# Side-chain changes in a nanobody against a methyltransferase

The target is a class I SAM-dependent methyltransferase: MVTLSPSPEHMPHQQRRIAESFGTDATRYDRTRPHYPRALADAVLDGLDGRRVLDVGIGTGLSALPFRAAGADVVGIEVDERMAEVARSKGFVVETARFEEWDPAGRTFDAVIAGQTWHWVDPDTGARQAARVVRPGGRIALFWNAAEPEPAVASAFARVYRDVDTGLPFTPFATSATTGQDRFLEPAEAGLLRTGDFAPPERLQLAWTATITRQAWLDQVPTNGGHHLIPADQLTLLLNGLGAVVDAHGGTFTMRYTTHATVARRL

The starting nanobody, numbered sequentially along its chain, is: QLQLVESGGGLVQAGGSMRLSCAASRNIIAAILGWHRQAPGKQRELVAKIDGSSPTYADSVKGRFTISRDNTKNTVYLQMNSLKVEDTAVYYCAALMELGQDAYWGQGTQVTVSS

Computed backbone of the complex, before any changes:
């Protein structure tokens, strides 16, 4: 098969782009995404006899780090082998699988956790699978980081996205991230309750901040969902505009994070 | 990655009805979903969006179009009634995920309304 233009489709240059994307995407994801607070792991593990944790959608390992630091033995599940390889390089045991179809092989866990993941999981099938593997008295904890730049910076970022012809269907940063958490929490909680195997979930919010440099921000932005479809010349204009906002703010800005969690005891 | 695939477009007579479907490759329960359209020579415009069970419509389609979602099928719909020739466009499904940061487009489906 001879590659023709256009030819994502064909042969050596298509394969090169795929290989570059694989290695670059997972490593870049790992270095640009926020961690989770240790207080989250402490709250989830509090009162448990054991420390065996299943991390659904472990990704590059970011959700598992505070749990391991708190003494947990973590087994990860991840569908993307590239992400899984990064987590393994950090010493995590990772099985490549879809959680809904994963074979626990008779294993049980003191906790099941999922960070930035459960909205991709079928809430009924996933909840039933979790009930099967969490021992009575154990926990399931489902959590998301909501990130919002300090208000003046967020407004300026949204203006840059509106002014550049990115082709995105919605304007990033135009709506508050903190008002949308119910879209993730409610379906997850409803699925857990429908099993009959979990006590009513309890919510936890942990507020924290990070200082974001110009370089770190511009490294992260192309990795946001859907941004790979922005034409290269428009992506350059976007990054220049976002960089200028950070420059006007002194070269760094404060990112405000809220970790939203729902935690349920296995009955 | 989320993939969105539209179907149900085609040719319809003015005054007629048509239902567009958009199948998502992953769970969309937490997404804000929408339909946009682009007529020849025009800018792409938002037609309808749905946040949870709360729809919003462009003035030009209000009362004629209905957006809905079936989370068990990972599908969003656009029911289009009382179609007019000016509704002729390519219709695109769209999703906003990850607490407002990740945005995705479908490939588009042509709707042609003949007089």
């Amino acid at each position: 098969m001879v590659t023709l233009s256009p030819s994502p489709e064909h042969m050596p240059h298509q394969q090169r782009r795929i290989a570059e994307s694989f290695g670059t995407d997972a490593t870049r994801y790992d270095r640009t995404r926020p961690h989770y607070p240790r207080a989250l792991a402490d709250a989830v593990l509090d009162g448990l006899d054991g420390r065996r944790v299943l991390d659904v959608g472990i990704g590059t390992g970011l959700s598992a780090l505070p749990f391991r630091a708190a003494g947990a033995d973590v087994v990860g599940i991840e569908v993307d082998e590239r992400m899984a390889e990064v987590a393994r390089s950090k010493g995590f045991v990772v099985e490549t699988a879809r959680f809904e179809e994963w074979d626990p092989a008779g294993r049980t866990f003191d906790a099941v956790i999922a960070g930035q993941t459960w909205h991709w999981v079928d809430p009924d099938t996933g909840a039933r699978q979790a009930a099967r593997v969490v021992r009575p008295g154990g926990r399931i904890a489902l959590f998301w980081n909501a990130a919002e730049p300090e208000p003046a910076v967020a407004s300026a970022f949204a203006r840059v996205y509106r002014d550049v012809d990115t082709g995105l269907p919605f304007t990033p940063f135009a709506t508050s991230a903190t008002t949308g958490q119910d879209r993730f929490l409610e379906p997850a909680e409803a699925g857990l309750l429908r099993t009959g195997d979990f006590a009513p979930p309890e919510r936890l919010q942990l507020a924290w901040t990070a200082t974001i440099t110009r370089q770190a921000w511009l490294d992260q932005v192309p990795t946001n969902g859907g941004h790979h479809l922005i034409p290269a010349d428009q992506l350059t204009l976007l990054l220049n505009g976002l960089g200028a906002v950070v420059d006007a703010h002194g070269g760094t800005f404060t990112m405000r994070y809220t970790t939203h969690a729902t935690v349920a005891r296995r009955l | 990655q989320l993939q969105l695939v539209e179907s149900g477009g085609g040719l319809v007579q003015a005054g007629g009805s048509m239902r567009l479907s958009c199948a998502a490759s992953r769970n969309i329960i937490a997404a804000i979903l929408g339909w946009h359209r682009q007529a020849p020579g025009k800018q792409r415009e938002l037609v309808a969006k749905i946040d949870g069970s709360s729809p919003t419509y462009a003035d030009s389609v209000k009362g004629r179009f209905t957006i809905s979602r079936d989370n068990t099928k990972n599908t969003v719909y656009l029911q289009m009634n009382s179609l007019k020739v000016e509704d002729t466009a390519v219709y695109y499904c769209a999703a906003l995920m990850e607490l407002g940061q990740d945005a995705y487009w479908g490939q588009g489906t042509q709707v042609t309304v003949s007089s």

All structures and binding outcomes here are computed, not measured.

1. How does N27E+I29L affect binding? Prediction: Binding is about unchanged. In the binder's CDR1, N27 rests against target W120 and V121 and hydrogen-bonds to the V121 backbone. E27 keeps only W120 and sits near the like charge of target D122. Binder L29 retains target P187 but loses P123. The lost contacts appear dispensable, and the starting design stays.

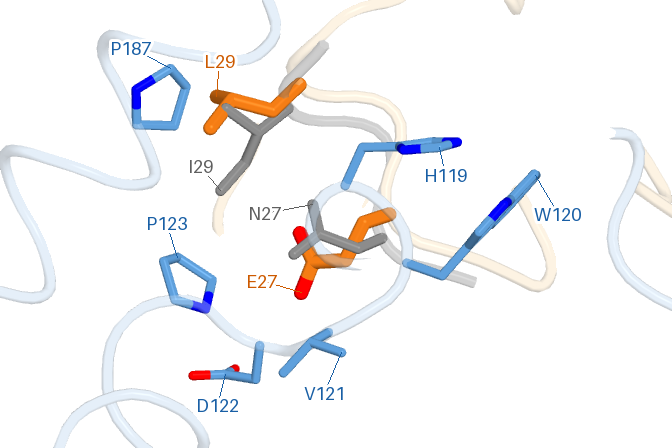
N27E+I29L near target W120, V121, D122, P123 and P187, with old side chains gray, new ones orange and target residues blue. These views use one predicted model apiece and draw its polar contacts as dashes; the text goes by what most predictions agree on, which may be fewer bonds.

2. What is the binding consequence of R26V? Prediction: Negligible. The CDR1 arginine lies against target W120, close to the positive charge of target R98. Valine removes that possible repulsion, but the mutant cannot be placed reliably, so its contacts offer no explanation. R26 stays.

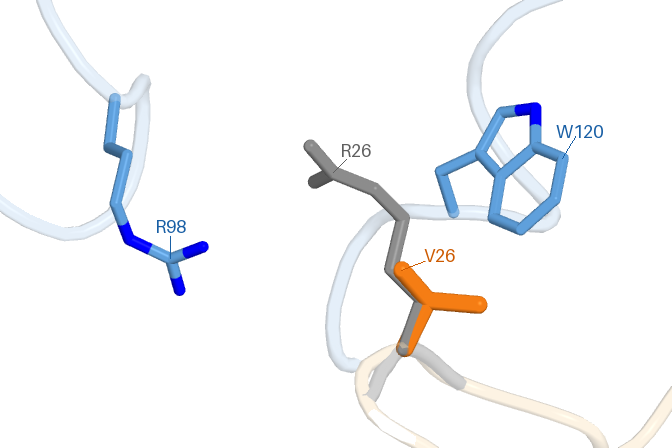
R26V laid onto the earlier design's pose, beside target R98 and W120.

3. Would you expect I32Y to help the binder engage the target? Prediction: No, engagement seems unaffected. Both CDR1 side chains touch target R183, and tyrosine adds a hydrogen bond to it. The binder shifts, gaining contacts that include target W144 and P172, while binder E98 loses its hydrogen bond to target H119. Gains and losses may cancel, and the change is dropped.

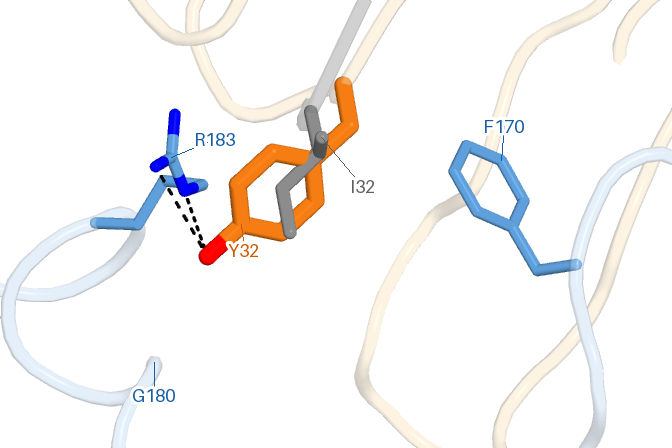
I32Y with target F170, G180 and R183.

4. Does Q101F make this a better binder? Prediction: No, it is much the same. In CDR3, Q101 only grazes the target, whereas phenylalanine settles against target F173 and N224. Binder E98 trades its bond to target H119 for a salt bridge with target R183. The extra packing brings no clear benefit, so Q101 stays.

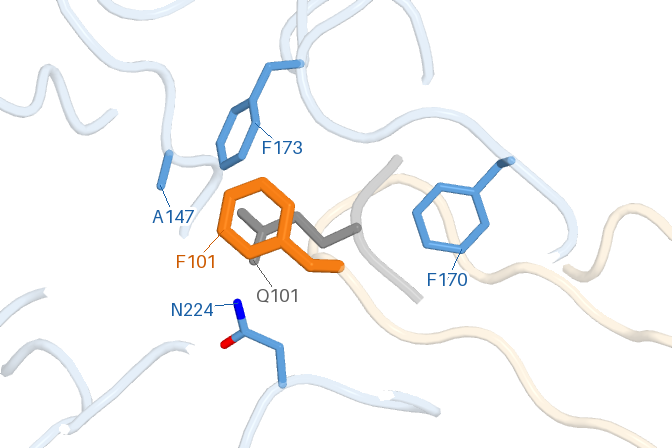
Q101F among target A147, F170, F173 and N224.

5. What is the binding outcome of L99D? Prediction: Essentially unchanged binding. The CDR3 leucine makes hydrophobic contact with target A146 and F184, while aspartate hardly reaches the surface. New backbone hydrogen bonds, from binder A30 to target R183 and binder Q101 to target G225, may compensate, although the bond to target H119 is lost again. The start remains the best design so far.

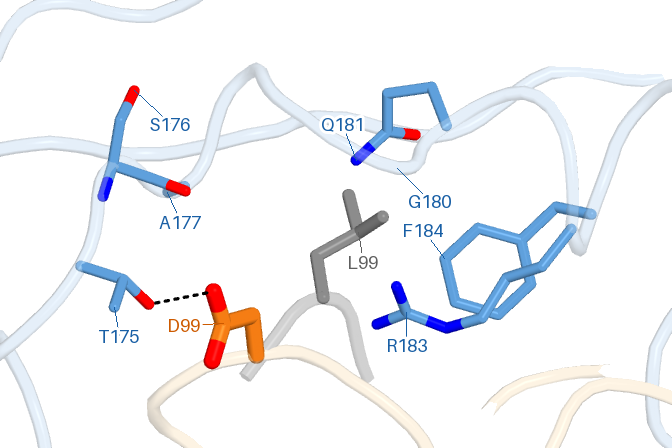
L99D near target A177, G180, Q181, R183 and F184.

6. Which word describes the effect of E98V on binding? Prediction: Improvement. This CDR3 change gives up the hydrogen bond to target H119, and valine only brushes target T175 and S176. The gains come nearby: binder L99 meets target W144, while binder Q101 touches target P172 and hydrogen-bonds to the F173 backbone. Removing a charge that is costly to shield from water may let the loop settle closer. E98V is carried forward.

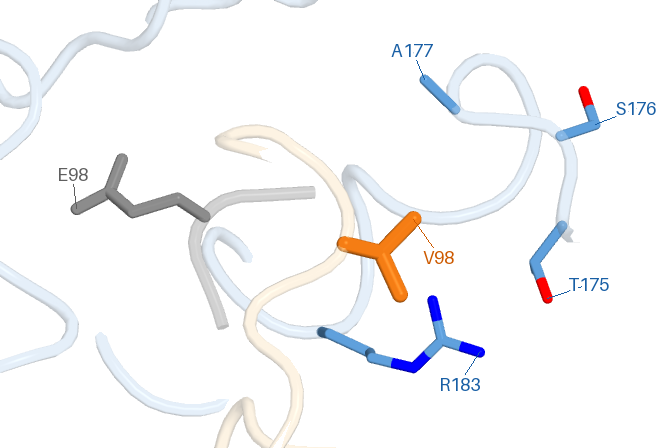
E98V, with the old binder laid onto the new pose, near target T175, S176, A177 and R183.

7. Should N27K+A30T help engagement? Prediction: No, it should hinder it. In the best design so far, binder N27 hydrogen-bonds to the backbones of target H119 and V121, and binder A30 fits against target R183 and F184. A long lysine or a branched threonine may fit poorly here, but the mutant has no dependable pose and neither CDR1 change is tested alone. Both are dropped.

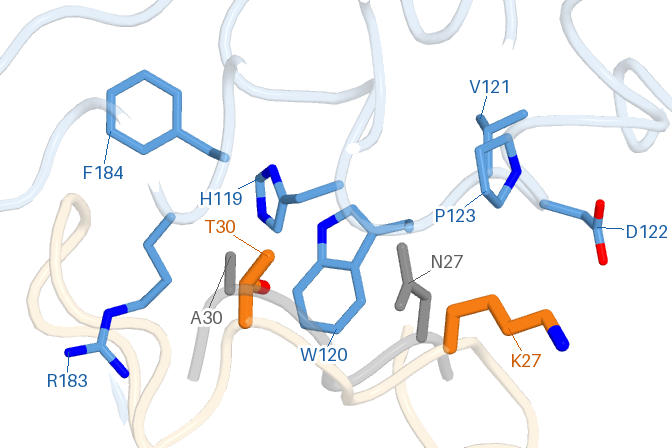
N27K+A30T with target H119, W120, V121, R183 and F184.

8. Is the binder better with I32E? Prediction: No, it is about the same. Binder I32 touches target F170 and R183, while glutamate finds no lasting partner, despite the nearby arginine. Elsewhere, binder W105 gains target L229, and binder A103 and Y104 lose some packing. With tyrosine also tolerated, position 32 seems undemanding. I32 stays.

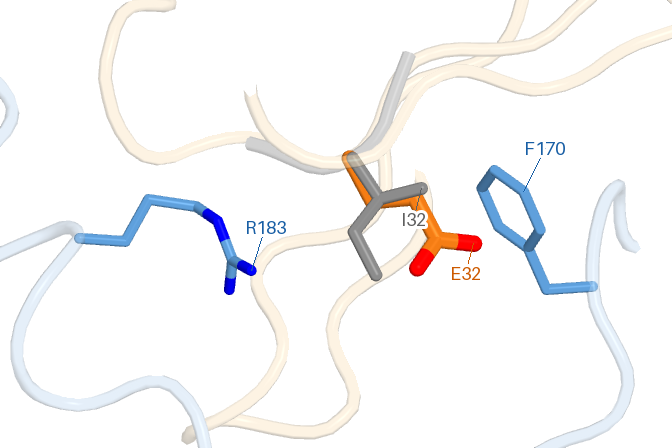
I32E beside target F170 and R183.

9. How would you characterise binding after M97V? Prediction: Roughly unchanged. In CDR3, methionine spans target H119 and W120. The shorter valine reaches only W120, which binder Y104 no longer touches. Methionine's extra reach apparently adds little, and the best design so far stands.

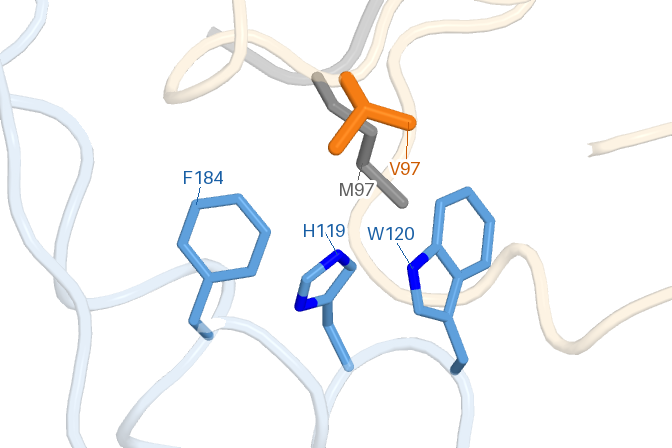
M97V with target H119, W120 and F184.

10. In brief, what does L96I+A103P do to binding? Prediction: A large decline. In CDR3, L96 leans on target F170, while binder A103 touches target L168 and P169 and shares a backbone hydrogen bond with G225. Proline restricts the backbone and isoleucine branches close to it, so either could distort the loop. The mutant's placement is too uncertain to tell, and neither change is kept.

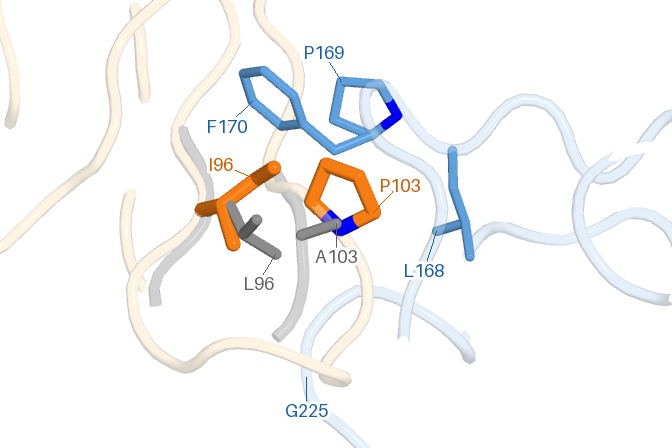
L96I+A103P laid onto the earlier design's pose, near target L168, P169, F170 and G225.

11. Would you expect G100I+A103S to aid engagement? Prediction: Yes, it should help. In CDR3, G100 scarcely meets the target, whereas isoleucine reaches target H119. Binder S103 keeps target P169, releases L168 and moves its backbone hydrogen bond from G225 to G226. The pose shifts, bringing binder M97 onto target F184 and binder L99 onto target G180 and Q181, while binder Q101 loses target P172 and F173. Added nonpolar packing may explain the gain, but neither change can be credited alone. Both are carried forward.

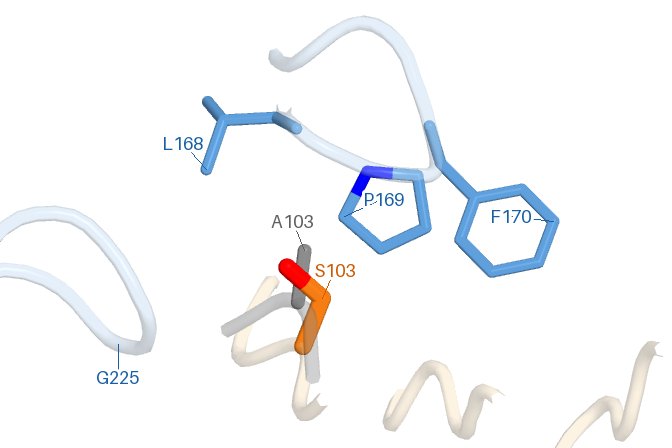
A103S with target L168, P169, F170 and G225.

12. Does D51T+A95V make a better binder? Prediction: No, a similar one. In CDR2, D51 forms a salt bridge with target R183, which threonine merely skims. CDR3 position 95 is marginal with either side chain. Binder Q101 gains a hydrogen bond to the target F173 backbone, and binder W105 meets target G167. The salt bridge seems replaceable, but neither change is kept.

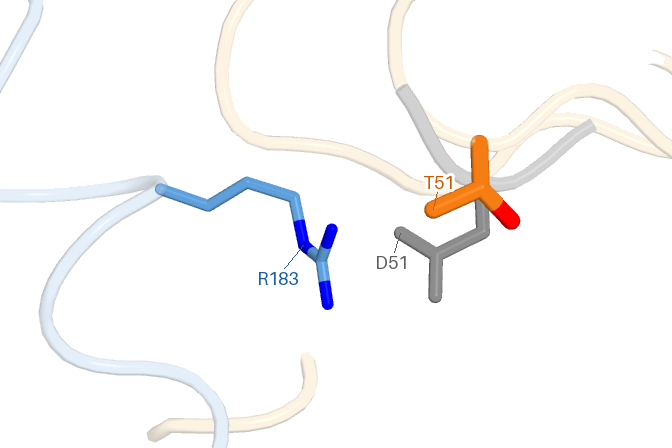
D51T beside target R183.

13. What happens to binding with S103Y? Prediction: It stays about level. Tyrosine extends this CDR3 position's packing from target P169 to F170, P172 and H227, and binder H36 gains a hydrogen bond to the target P169 backbone. Losing the backbone bond to target G226 may offset these gains. S103 stays.

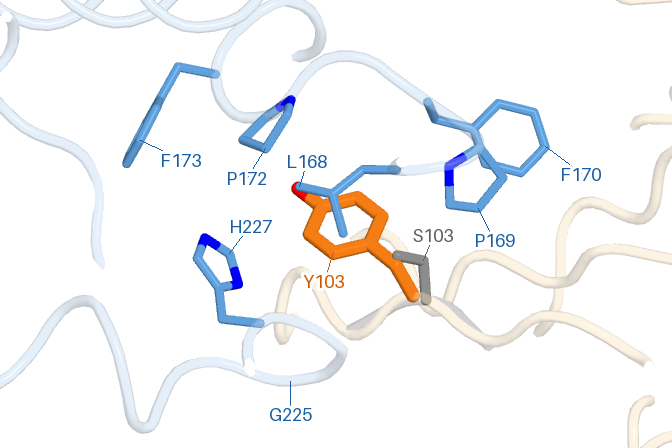
S103Y among target P169, F170, P172 and H227.

14. What follows for binding from D102K? Prediction: Decline. In CDR3, D102 sits against target G225 and hydrogen-bonds to its backbone. Lysine loses that contact and brings a positive charge near target R33. Both the missing hydrogen-bond acceptor and the repulsion plausibly contribute. D102 stays.

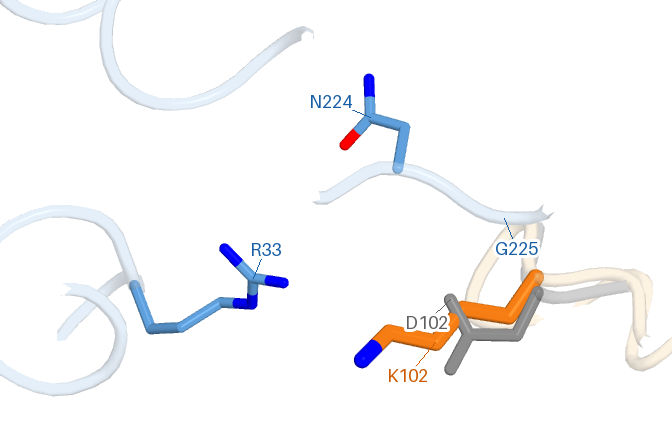
D102K with target R33, N224 and G225.

15. Would you expect M97F to help the binder engage? Prediction: Yes, it should help greatly. Phenylalanine touches the same target residues as the CDR3 methionine, H119, W120 and F184, while framework W105 gains target G167. The list of partners alone does not explain so large a gain, but a rigid, flat ring may fit this aromatic cluster better than flexible methionine or small valine. M97F is kept.

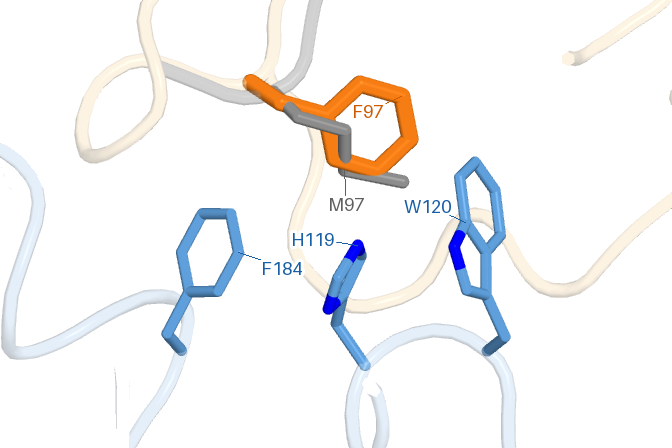
M97F with target H119, W120 and F184.

The best design overall is M97F+E98V+G100I+A103S. It has a confidently modelled interface and is predicted to bind far better than the start.

Its sequence is: QLQLVESGGGLVQAGGSMRLSCAASRNIIAAILGWHRQAPGKQRELVAKIDGSSPTYADSVKGRFTISRDNTKNTVYLQMNSLKVEDTAVYYCAALFVLIQDSYWGQGTQVTVSS

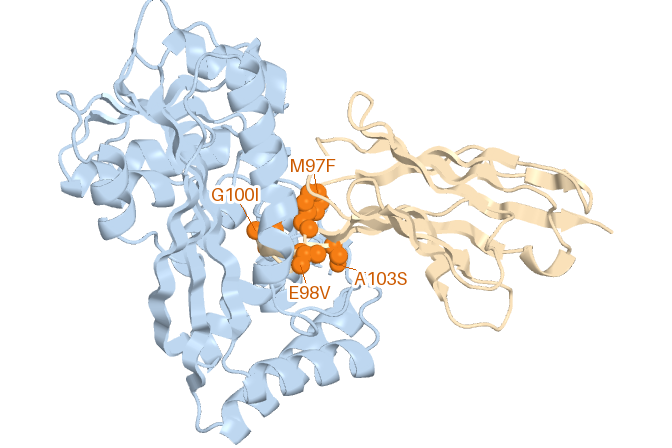
The final complex, with the target pale blue, the binder pale orange and side chains that differ from the start as orange spheres.

What does this target want from a binder? The predictions favor an interface led by CDR3, with phenylalanine at binder position 97 against target H119, W120 and F184, and small, nonpolar valine over glutamate at binder position 98. They also favor binder I100 and S103 as a pair, and aspartate at 102 to bond with the target G225 backbone. In the final model, binder L99 packs broadly around target W144 and F184, although aspartate is tolerated there in the starting design. Binder L96 and W105 cover the target loop from G167 to F170.

The predictions argue against lysine at binder position 102 and against the pairs N27K+A30T and L96I+A103P. They give little reward for changes at binder positions 26 and 32, or for aromatic rings at 101 and 103. Of the rings introduced, only the one at position 97, facing the target's own aromatic cluster, improves predicted binding.